# Side-chain swaps in a minibinder against a phosphopantetheinyl transferase domain

The target was a 4'-phosphopantetheinyl transferase domain-containing protein from Streptomyces.

Target sequence: MEVRRFRLDLPSPEVESLAGLLDVRERARLETLRSADHRRRFTVAHARARQVLGERLGLPPVRVRFRFGPHGKPGLDGDAETRRLHFSLTHSGELAVVALSLGREVGVDVERLDPSRDPVRFAARWFPPDESAWVAGVAAPDRLRGCLRLWTRKEACVKATGGRLVQGLALPVGTAPRPRTVDGPPGFPGPWTVMDLPAGPAHVGAVALEGARPFRLLERSTG

Starting binder: MPEMLSDEEFEAASELLEDIIEFFGFDYREYAAEIRRLGTSGDPEAKRLGNEYLDDAFDVFFDR

The predicted pose of the binder on its target:
Amino acid sequence: MEVRRFRLDLPSPEVESLAGLLDVRERARLETLRSADHRRRFTVAHARARQVLGERLGLPPVRVRFRFGPHGKPGLDGDAETRRLHFSLTHSGELAVVALSLGREVGVDVERLDPSRDPVRFAARWFPPDESAWVAGVAAPDRLRGCLRLWTRKEACVKATGGRLVQGLALPVGTAPRPRTVDGPPGFPGPWTVMDLPAGPAHVGAVALEGARPFRLLERSTG
Amino acid sequence: MPEMLSDEEFEAASELLEDIIEFFGFDYREYAAEIRRLGTSGDPEAKRLGNEYLDDAFDVFFDR
């Protein structure tokens, strides 16, 4: 499977040029965003995803077509071969990631490390008890990173399934820094393979792939 | 059309959204409060809008 990383902090003329690649649904979604920064990041992230998918399909980015699962997970629309190309898009702060997988459902999540949050309280409310206890036991400078590693593993798995976010937070994903198989959230039988994604010093990330078969992460920089 | 959540499911999802906004420091507390107000109203059209906006918020913040 392949991962592409993008910076989202582009000059306004370039953002405006990229906005021309979005379809009517993406533009409607853009209009629901209240923050100018979120609008710019959404525009760049989704336009870059279209460029990556268009390159893989041999299509102009504007010609890439999507269909959506029951809970809004986007997939490629087209013939059976086109639909075998699975993708997942995530962004947090200035970083966006597109994950690509052939023949296996995929999910990806990244989160920026922003200080001054309460990871112990958040994990206590939403995570399984053993994971919550683990977060509380991490040394204070590393607690947020530890919490976000568990969060991104859960989010990657939920995205791979196309399920709802709420269904994933109780999903046990393990605390060890190694790939593992999980059973999946309710309604999405396993196995799913979850692995941490290297995302630089300011982010944490994870990817998830359908099935128990080990996979290699192929990384390419596109801008 | 988005699938309507039960009142219990909506409450849980709305609480999660609010906690996520606080935890990640998003400047959307007022938006989340409006979603909750709509979805817990007795008015069917307001409940429909609350569910729609809740789905949109999760899709936007978490790239669904």
């Amino acid at each position: 499977m392949e991962v592409r990383r993008f910076r989202l902090d582009l000059p306004s003329p370039e953002v405006e040029s990229l906005a021309g690649l979005l379809d009517v649904r993406e533009r409607a979604r853009l209009e629901t965003l209240r923050s100018a920064d979120h609008r710019r990041r959404f525009t760049v992230a989704h336009a870059r995803a279209r460029q990556v998918l268009g390159e893989r399909l041999g299509l102009p980015p504007v010609r890439v077509r999507f269909r959506f699962g029951p809970h809004g997970k986007p997939g490629l629309d087209g013939d059976a071969e086109t639909r075998r190309l699975h993708f997942s898009l995530t962004h947090s702060g200035e970083l966006a990631v597109v994950a690509l997988s052939l023949g296996r459902e995929v999910g990806v999540d990244v989160e920026r490390l922003d200080p001054s949050r309460d990871p112990v309280r958040f994990a206590a409310r939403w995570f399984p008890p053993d994971e919550s206890a683990w977060v509380a036991g991490v040394a204070a400078p590393d607690r947020l990173r530890g919490c976000l590693r568990l969060w991104t593993r859960k989010e990657a798995c939920v995205k791979a399934t196309g399920g709802r976010l709420v269904q994933g937070l109780a999903l046990p994903v393990g605390t060890a820094p190694r790939p593992r198989t999980v059973d999946g959230p309710p309604g999405f039988p396993g196995p799913w393979t979850v692995m941490d994604l290297p995302a630089g010093p300011a982010h944490v990330g994870a990817v998830a792939l359908e099935g128990a078969r080990p996979f290699r992460l192929l990384e390419r920089s596109t801008g | 059309m988005p699938e309507m959540l039960s009142d219990e499911e909506f409450e849980a999802a709305s609480e999660l959204l609010e906690d996520i906004i606080e935890f990640f420091g998003f400047d959307y507390r007022e938006y989340a409060a409006e979603i909750r107000r709509l979805g817990t109203s007795g008015d069917p059209e307001a409940k429909r809008l609350g569910n729609e906006y809740l789905d949109d918020a999760f899709d936007v913040f978490f790239d669904r």

All structures and binding effects here were predicted by a model, and experiments might show otherwise.

## Step 1: Y31E

The binder's Tyr31, in helix 2, lay against the target's Arg34 and was swapped for glutamate. The Y31E mutant looked like an improvement in predicted binding. Glu31 kept the contact and added a salt bridge to Arg34, so pairing opposite charges probably explained the gain. This variant became the baseline, the design on which further swaps were made.

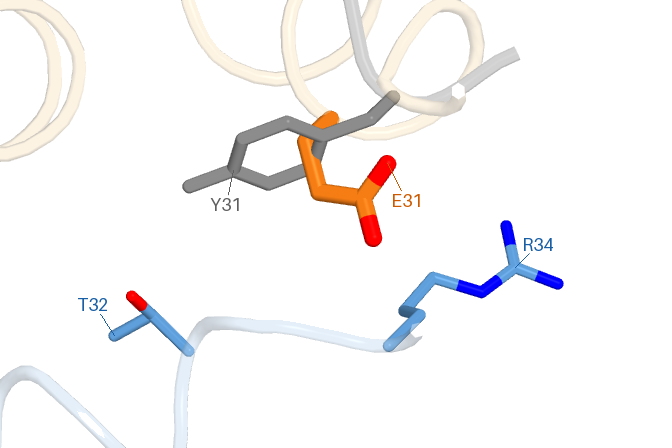
Y31E beside target Thr32 and Arg34, with the old side chain gray, the new one orange and target residues blue. Throughout, dashed lines are the polar contacts of just the one model drawn; the text counts only contacts that most of the models share.

## Step 2: L16Y

Tyrosine replaced Leu16 of helix 1, which nestled among the target's Trp126, Leu165, Val166 and Leu169. In predicted binding, L16Y versus the baseline went to the baseline. Tyr16 kept those neighbors, reached target Trp151 and hydrogen-bonded to Glu155. The added contacts did not explain the loss, but a large ring with a polar tip may have fitted this hydrophobic patch poorly. Leucine stayed.

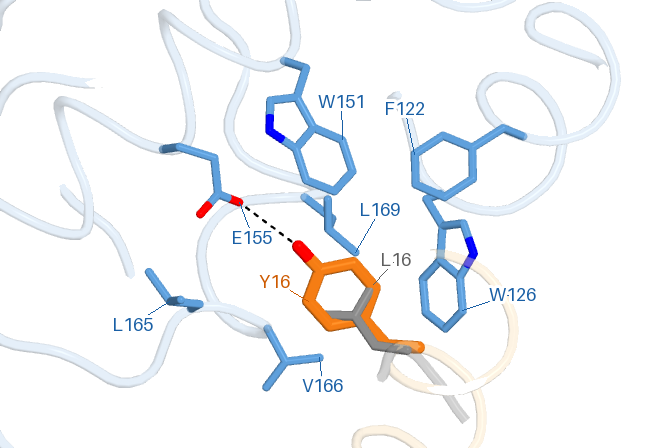
L16Y among target Trp126, Trp151, Glu155, Leu165, Val166 and Leu169.

## Step 3: E3D

Glu3, in the binder's opening loop, made a backbone hydrogen bond to target Arg164 and was shortened to aspartate. Computed binding after E3D was essentially unchanged. Asp3 only grazed the target's His71 and Arg164, suggesting that the lost bond had contributed little. The swap was not kept.

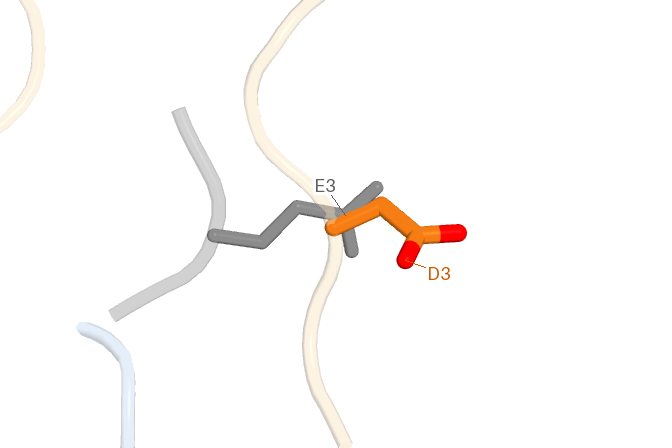
E3D, with no target residue near enough to be drawn.

## Step 4: L5W

In the same loop, Leu5 just brushed target Arg164 and was enlarged to tryptophan. L5W was predicted to be binding-neutral. Trp5 rested against the target's Arg164 and Val166, but extra contact from this loop apparently bought little, and Leu5 was retained.

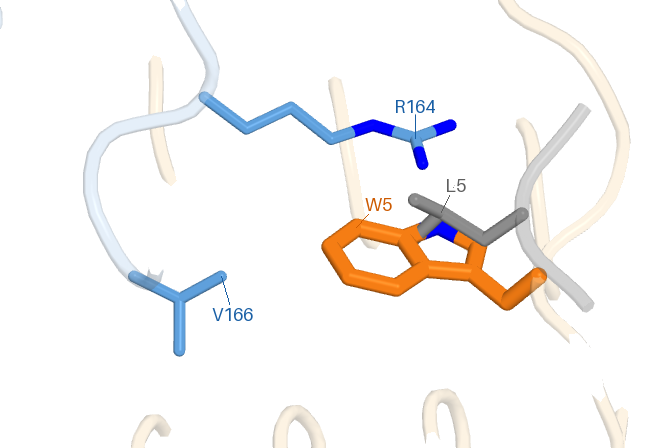
L5W beside target Arg164 and Val166.

## Step 5: D59N

Asp59 in helix 3, whose backbone hydrogen-bonded to target Arg29, became asparagine. The model predicted that if D59N was introduced, binding would improve. Asn59 hydrogen-bonded to the backbone of target His71 and lay against Gly72. Unlike a carboxylate, an amide can donate hydrogen bonds, which may have suited this target loop. D59N joined Y31E in the baseline.

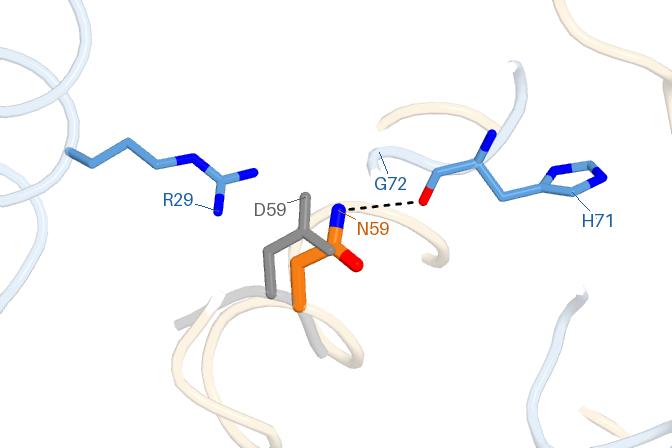
D59N with target Arg29, His71 and Gly72.

## Step 6: D63H and R64T

Histidine replaced the binder's Asp63, which touched target Thr90 and hydrogen-bonded to His91, while threonine replaced Arg64, which leaned on target Lys159. The double mutant looked like a setback for predicted binding.

The binder shifted, with His63 against the target's Gly72 and Lys73 and Thr64 making only glancing contact. Its opening loop also let go of target Arg164. Losing the aspartate's hydrogen bonds may have mattered, but the two swaps could not be separated. Neither was kept.

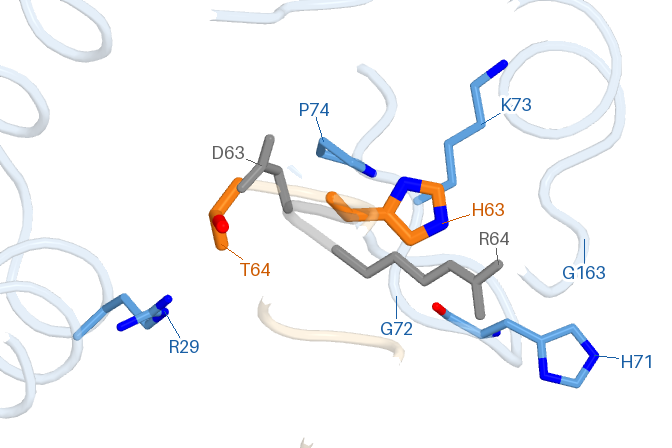
D63H and R64T near target Arg29, His71, Gly72 and Lys73, with the old binder laid onto the new pose.

## Step 7: E3D and A13F

This step paired E3D, at the loop residue bonded to target Arg164, with A13F in helix 1, where alanine touched target Val166. Set against the baseline, the pair came off worse in modelled binding and was dropped.

Asp3 had no lasting contact, and Phe13 still met Val166, but the binder's Leu16 lost target Leu165 and its Phe62 lost target Trp151. Since E3D alone had been neutral on an earlier baseline, crowding by the new ring was the likelier cause.

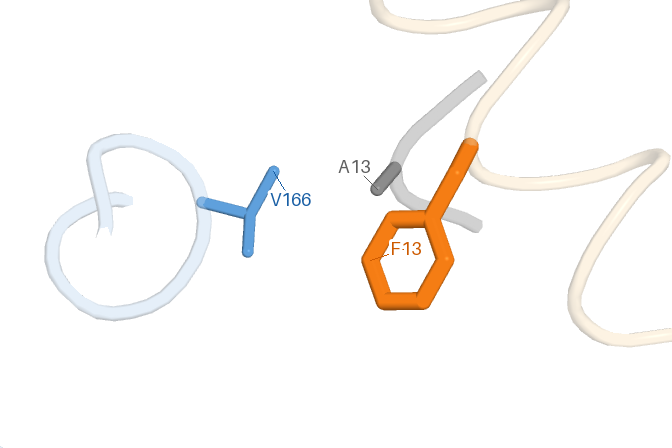
A13F against target Val166.

## Step 8: L16Y and F23V

L16Y, in the patch around target Trp126 and Leu165, was combined with F23V. Phe23, also in helix 1, had contacted the target's Asp118, Pro119, Phe122, Leu144 and Leu148. Predicted binding after the two swaps was reduced.

Tyr16 hydrogen-bonded to target Trp151. Val23 kept Pro119 and Phe122 and gained a backbone hydrogen bond to target Ser116, but reached neither leucine. Valine probably underfilled the site, although L16Y had already been unfavorable alone. Both were discarded.

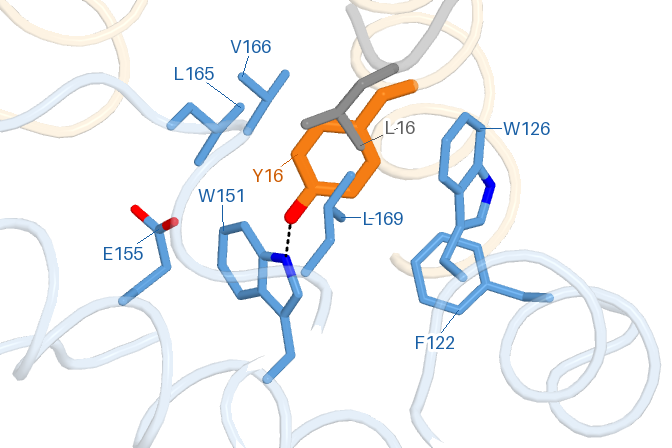
L16Y with target Phe122, Trp126, Trp151, Leu165 and Leu169.

## Step 9: I20G

Ile20 of helix 1 sat against the target's Phe122 and Trp151, and glycine removed its side chain. I20G was binding-neutral in the model. Gly20 scarcely reached Phe122, while the binder's Phe26 met target His38 and its Tyr28 and Phe61 met target Thr32. These contacts may have offset the lost packing. The baseline kept Ile20.

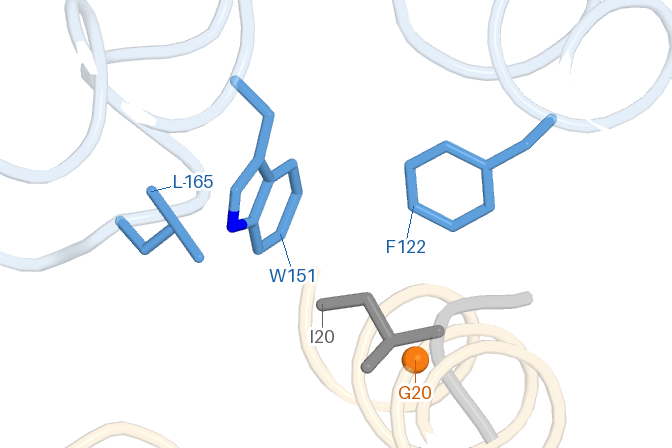
I20G near target Phe122, Trp151 and Leu165.

## Step 10: D19L and I20M

The binder's Asp19 touched target Phe122, formed a salt bridge with Arg125 and hydrogen-bonded to Trp126. It became leucine, while Ile20, against target Phe122 and Trp151, became methionine. If both were introduced, binding was expected to weaken.

Leu19 still touched Arg125 and Trp126 but made neither polar bond, and Met20 lay on target Trp151 and Leu165. The missing bonds were a plausible cause, though neither swap was tested alone. The baseline stood.

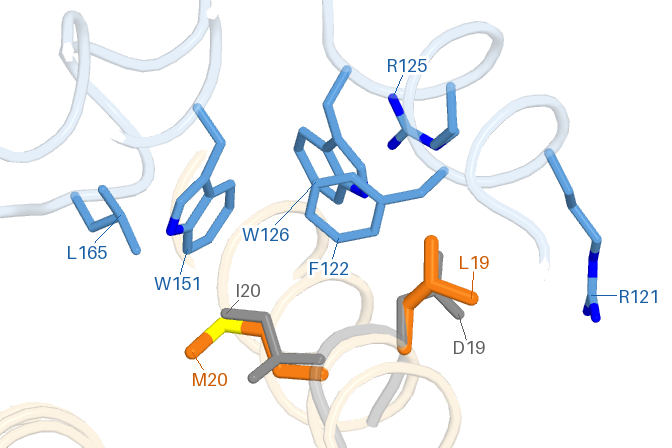
D19L and I20M with target Phe122, Arg125, Trp126, Trp151 and Leu165.

## Step 11: F23Y

This swap added a hydroxyl to the binder's Phe23, which reached past target Pro119 and Phe122 to Leu144 and Leu148. The F23Y mutant looked like a move backward in predicted binding. Tyr23 made a backbone hydrogen bond with target Asp118 and touched Arg121 and Phe122, but lost Pro119 and both leucines. The hydrophobic recess probably accommodated the hydroxyl poorly. Phenylalanine remained.

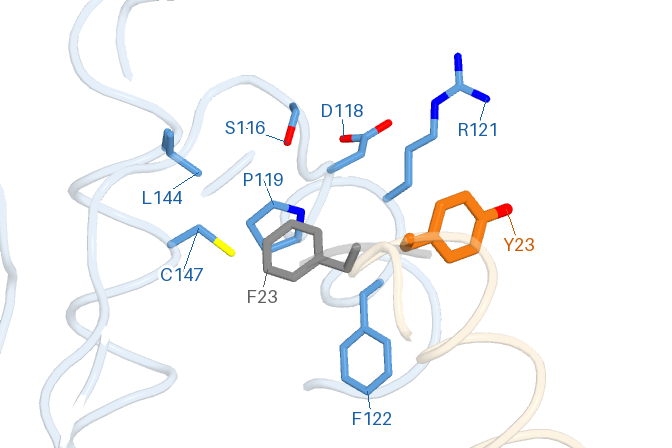
F23Y among target Asp118, Pro119, Arg121, Phe122 and Leu144.

## Step 12: L16F

The binder's Leu16, surrounded by target Trp126, Leu165, Val166 and Leu169, became phenylalanine. In L16F versus the baseline, the predicted advantage lay with the baseline, which was retained. Phe16 added target Trp151, while the binder's Ala13 lost Val166. Since tyrosine had also fared worse, ring size or shape seemed a better explanation than the hydroxyl alone.

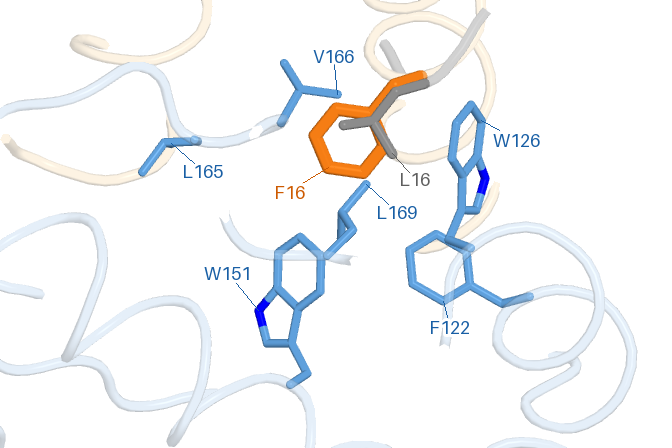
L16F among target Trp126, Trp151, Leu165, Val166 and Leu169.

## Step 13: F23H and D63I

Histidine replaced the binder's Phe23 in the recess by target Leu144 and Leu148, and isoleucine replaced Asp63, which hydrogen-bonded to target His91. Computed binding after these swaps was sharply reduced.

The binder shifted, His23 kept only target Phe122, and Ile63 found no stable partner. Giving up hydrophobic packing and polar bonds at separate sites may have compounded the damage, though each swap's share was unknown. Neither was carried forward.

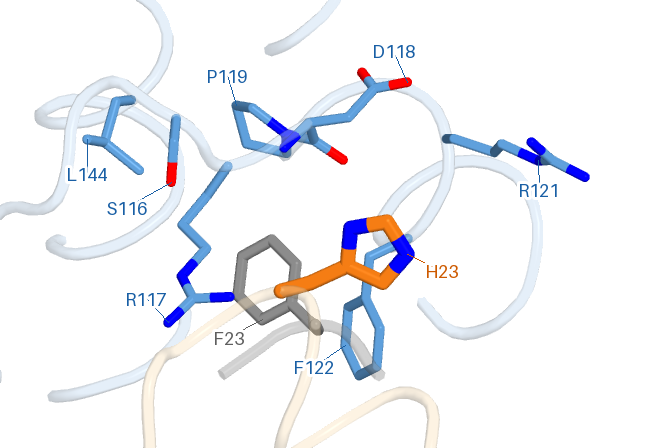
F23H near target Asp118, Pro119, Phe122 and Leu144.

## Step 14: A12R and F62R

Two binder residues became arginine. Ala12 in helix 1 had skimmed target Trp126 and Val166, while Phe62 in helix 3 had rested on target Trp151 and made a backbone hydrogen bond to Lys159. The pair was a large gain for predicted binding.

Arg12 lay against Trp126 and Val166 and hydrogen-bonded to the backbone of target Arg125. Arg62 formed a salt bridge with target Glu155, and the binder's Phe61 took over the contact with Trp151. The design thus seemed to gain polar bonds while keeping that tryptophan covered, but this step could not divide the credit. Both swaps entered the baseline.

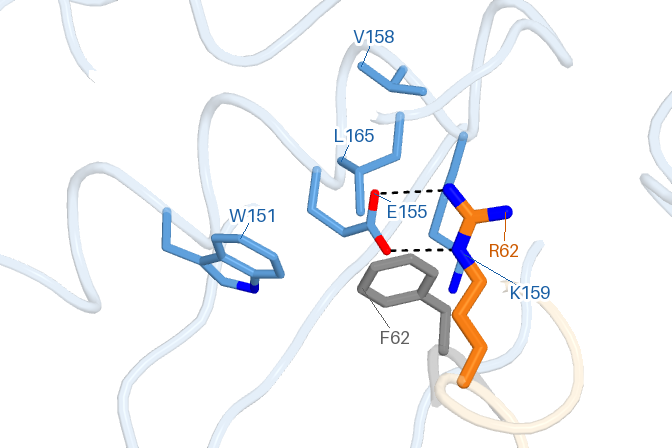
F62R with target Trp151, Glu155, Val158, Lys159 and Leu165.

## Step 15: D55G

Asp55 in helix 3, which hydrogen-bonded to target His71 and formed a salt bridge with Arg164, became glycine. The prediction was that binding would weaken if D55G was introduced. Gly55 had no persistent contact, and the binder's opening loop lost target Pro70 and Arg164. The missing polar bonds probably mattered, and glycine may also have loosened the helix. Asp55 stayed.

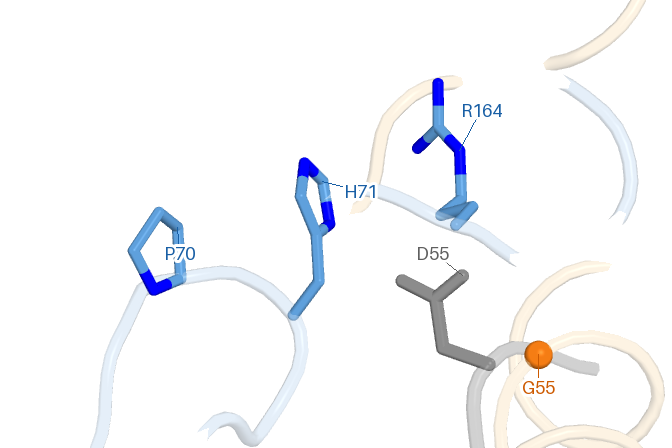
D55G beside target Pro70, His71 and Arg164.

## Step 16: D63W

In this baseline, the binder's Asp63 touched target Phe42 and formed a salt bridge with Arg29. It was swapped for tryptophan. The D63W mutant looked like a weaker binder in the model and was set aside.

Trp63 lay along target Gly72, Lys73, Pro74 and Lys159 and hydrogen-bonded to the backbone of His71. This apparently did not repay the loss of the salt bridge and of the opening loop's hold on target Pro70 and Arg164.

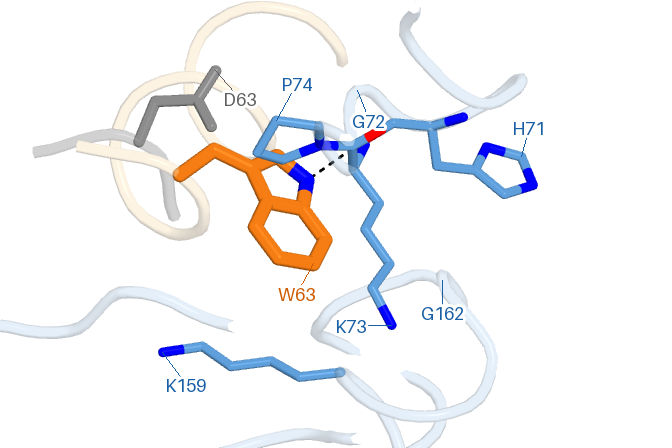
D63W near target His71, Gly72, Lys73, Pro74 and Lys159, with the old binder laid onto the new pose.

## Step 17: A13S

The binder's Ala13, against target Val166, became serine. In predicted binding, A13S versus the baseline was a tie. Ser13 preserved the contact, suggesting that either small side chain fitted. Alanine was retained.

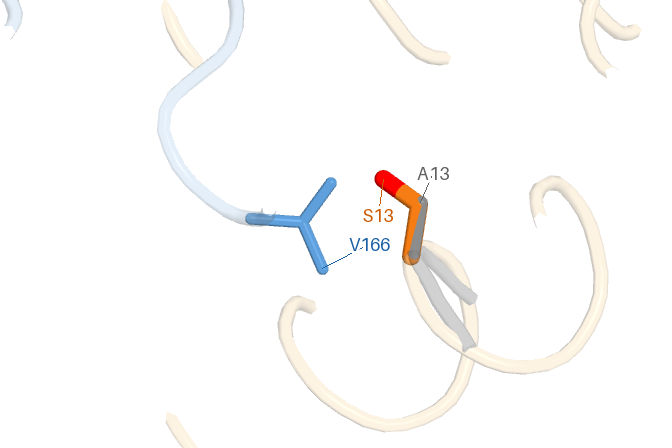
A13S against target Val166.

## Step 18: R12I

Isoleucine replaced the binder's Arg12, which touched target Trp126 and Val166 and bonded to the backbone of Arg125. Modelled binding after R12I was about the same, and Arg12 stayed. Ile12 touched only Trp126, so the hydrogen bond seemed dispensable. This pointed to F62R as the main source of the gain in step 14, although arginine and isoleucine might both have improved on Ala12.

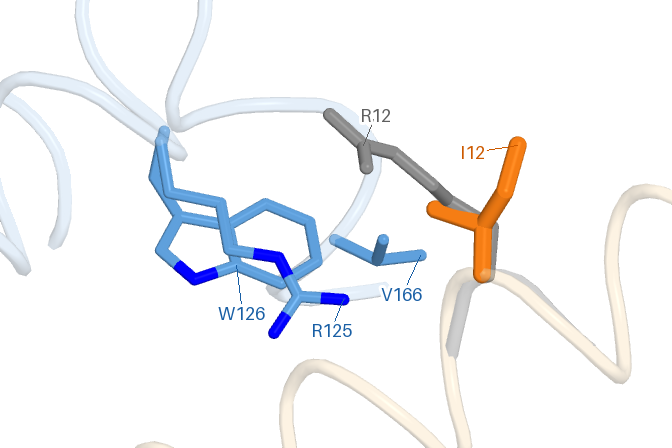
R12I with target Arg125, Trp126 and Val166.

## The design with A12R, Y31E, D59N and F62R

The best design carried these four swaps and was predicted to bind far better than the start, with a confidently modelled interface.

Final binder: MPEMLSDEEFERASELLEDIIEFFGFDYREEAAEIRRLGTSGDPEAKRLGNEYLDDAFNVFRDR

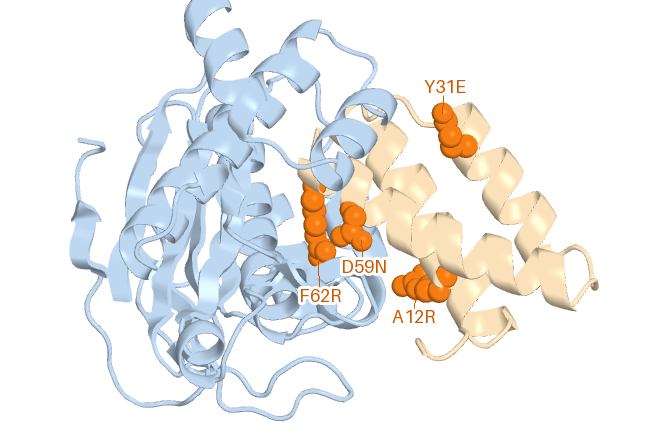
The final complex, with the target pale blue, the binder pale orange and side chains that differ from the start as orange spheres.

## What this target wanted from a binder

The predictions favored closely fitted hydrophobic side chains on binder helix 1: leucine at 16, against target Trp126, Leu165, Val166 and Leu169, and phenylalanine at 23, reaching target Leu144 and Leu148. They disfavored phenylalanine or tyrosine at 16 and tyrosine at 23, as well as paired swaps that put valine or histidine at 23.

Around this core, they favored complementary polar groups: Glu31 for target Arg34, Asp55 for target His71 and Arg164, Asn59 for the His71 backbone, and Asp63 for target Arg29. Arg62 facing target Glu155 and Asp19 facing target Arg125 also seemed valuable, on evidence from paired swaps. Every variant that gave up the acid at 19, 55 or 63 was predicted to bind less well.

Binder positions 3, 5, 12 and 20 tolerated the single swaps tried, while 13 seemed best kept small. Adding bulk merely to touch more of the target brought no predicted benefit at 5, 16 or 63.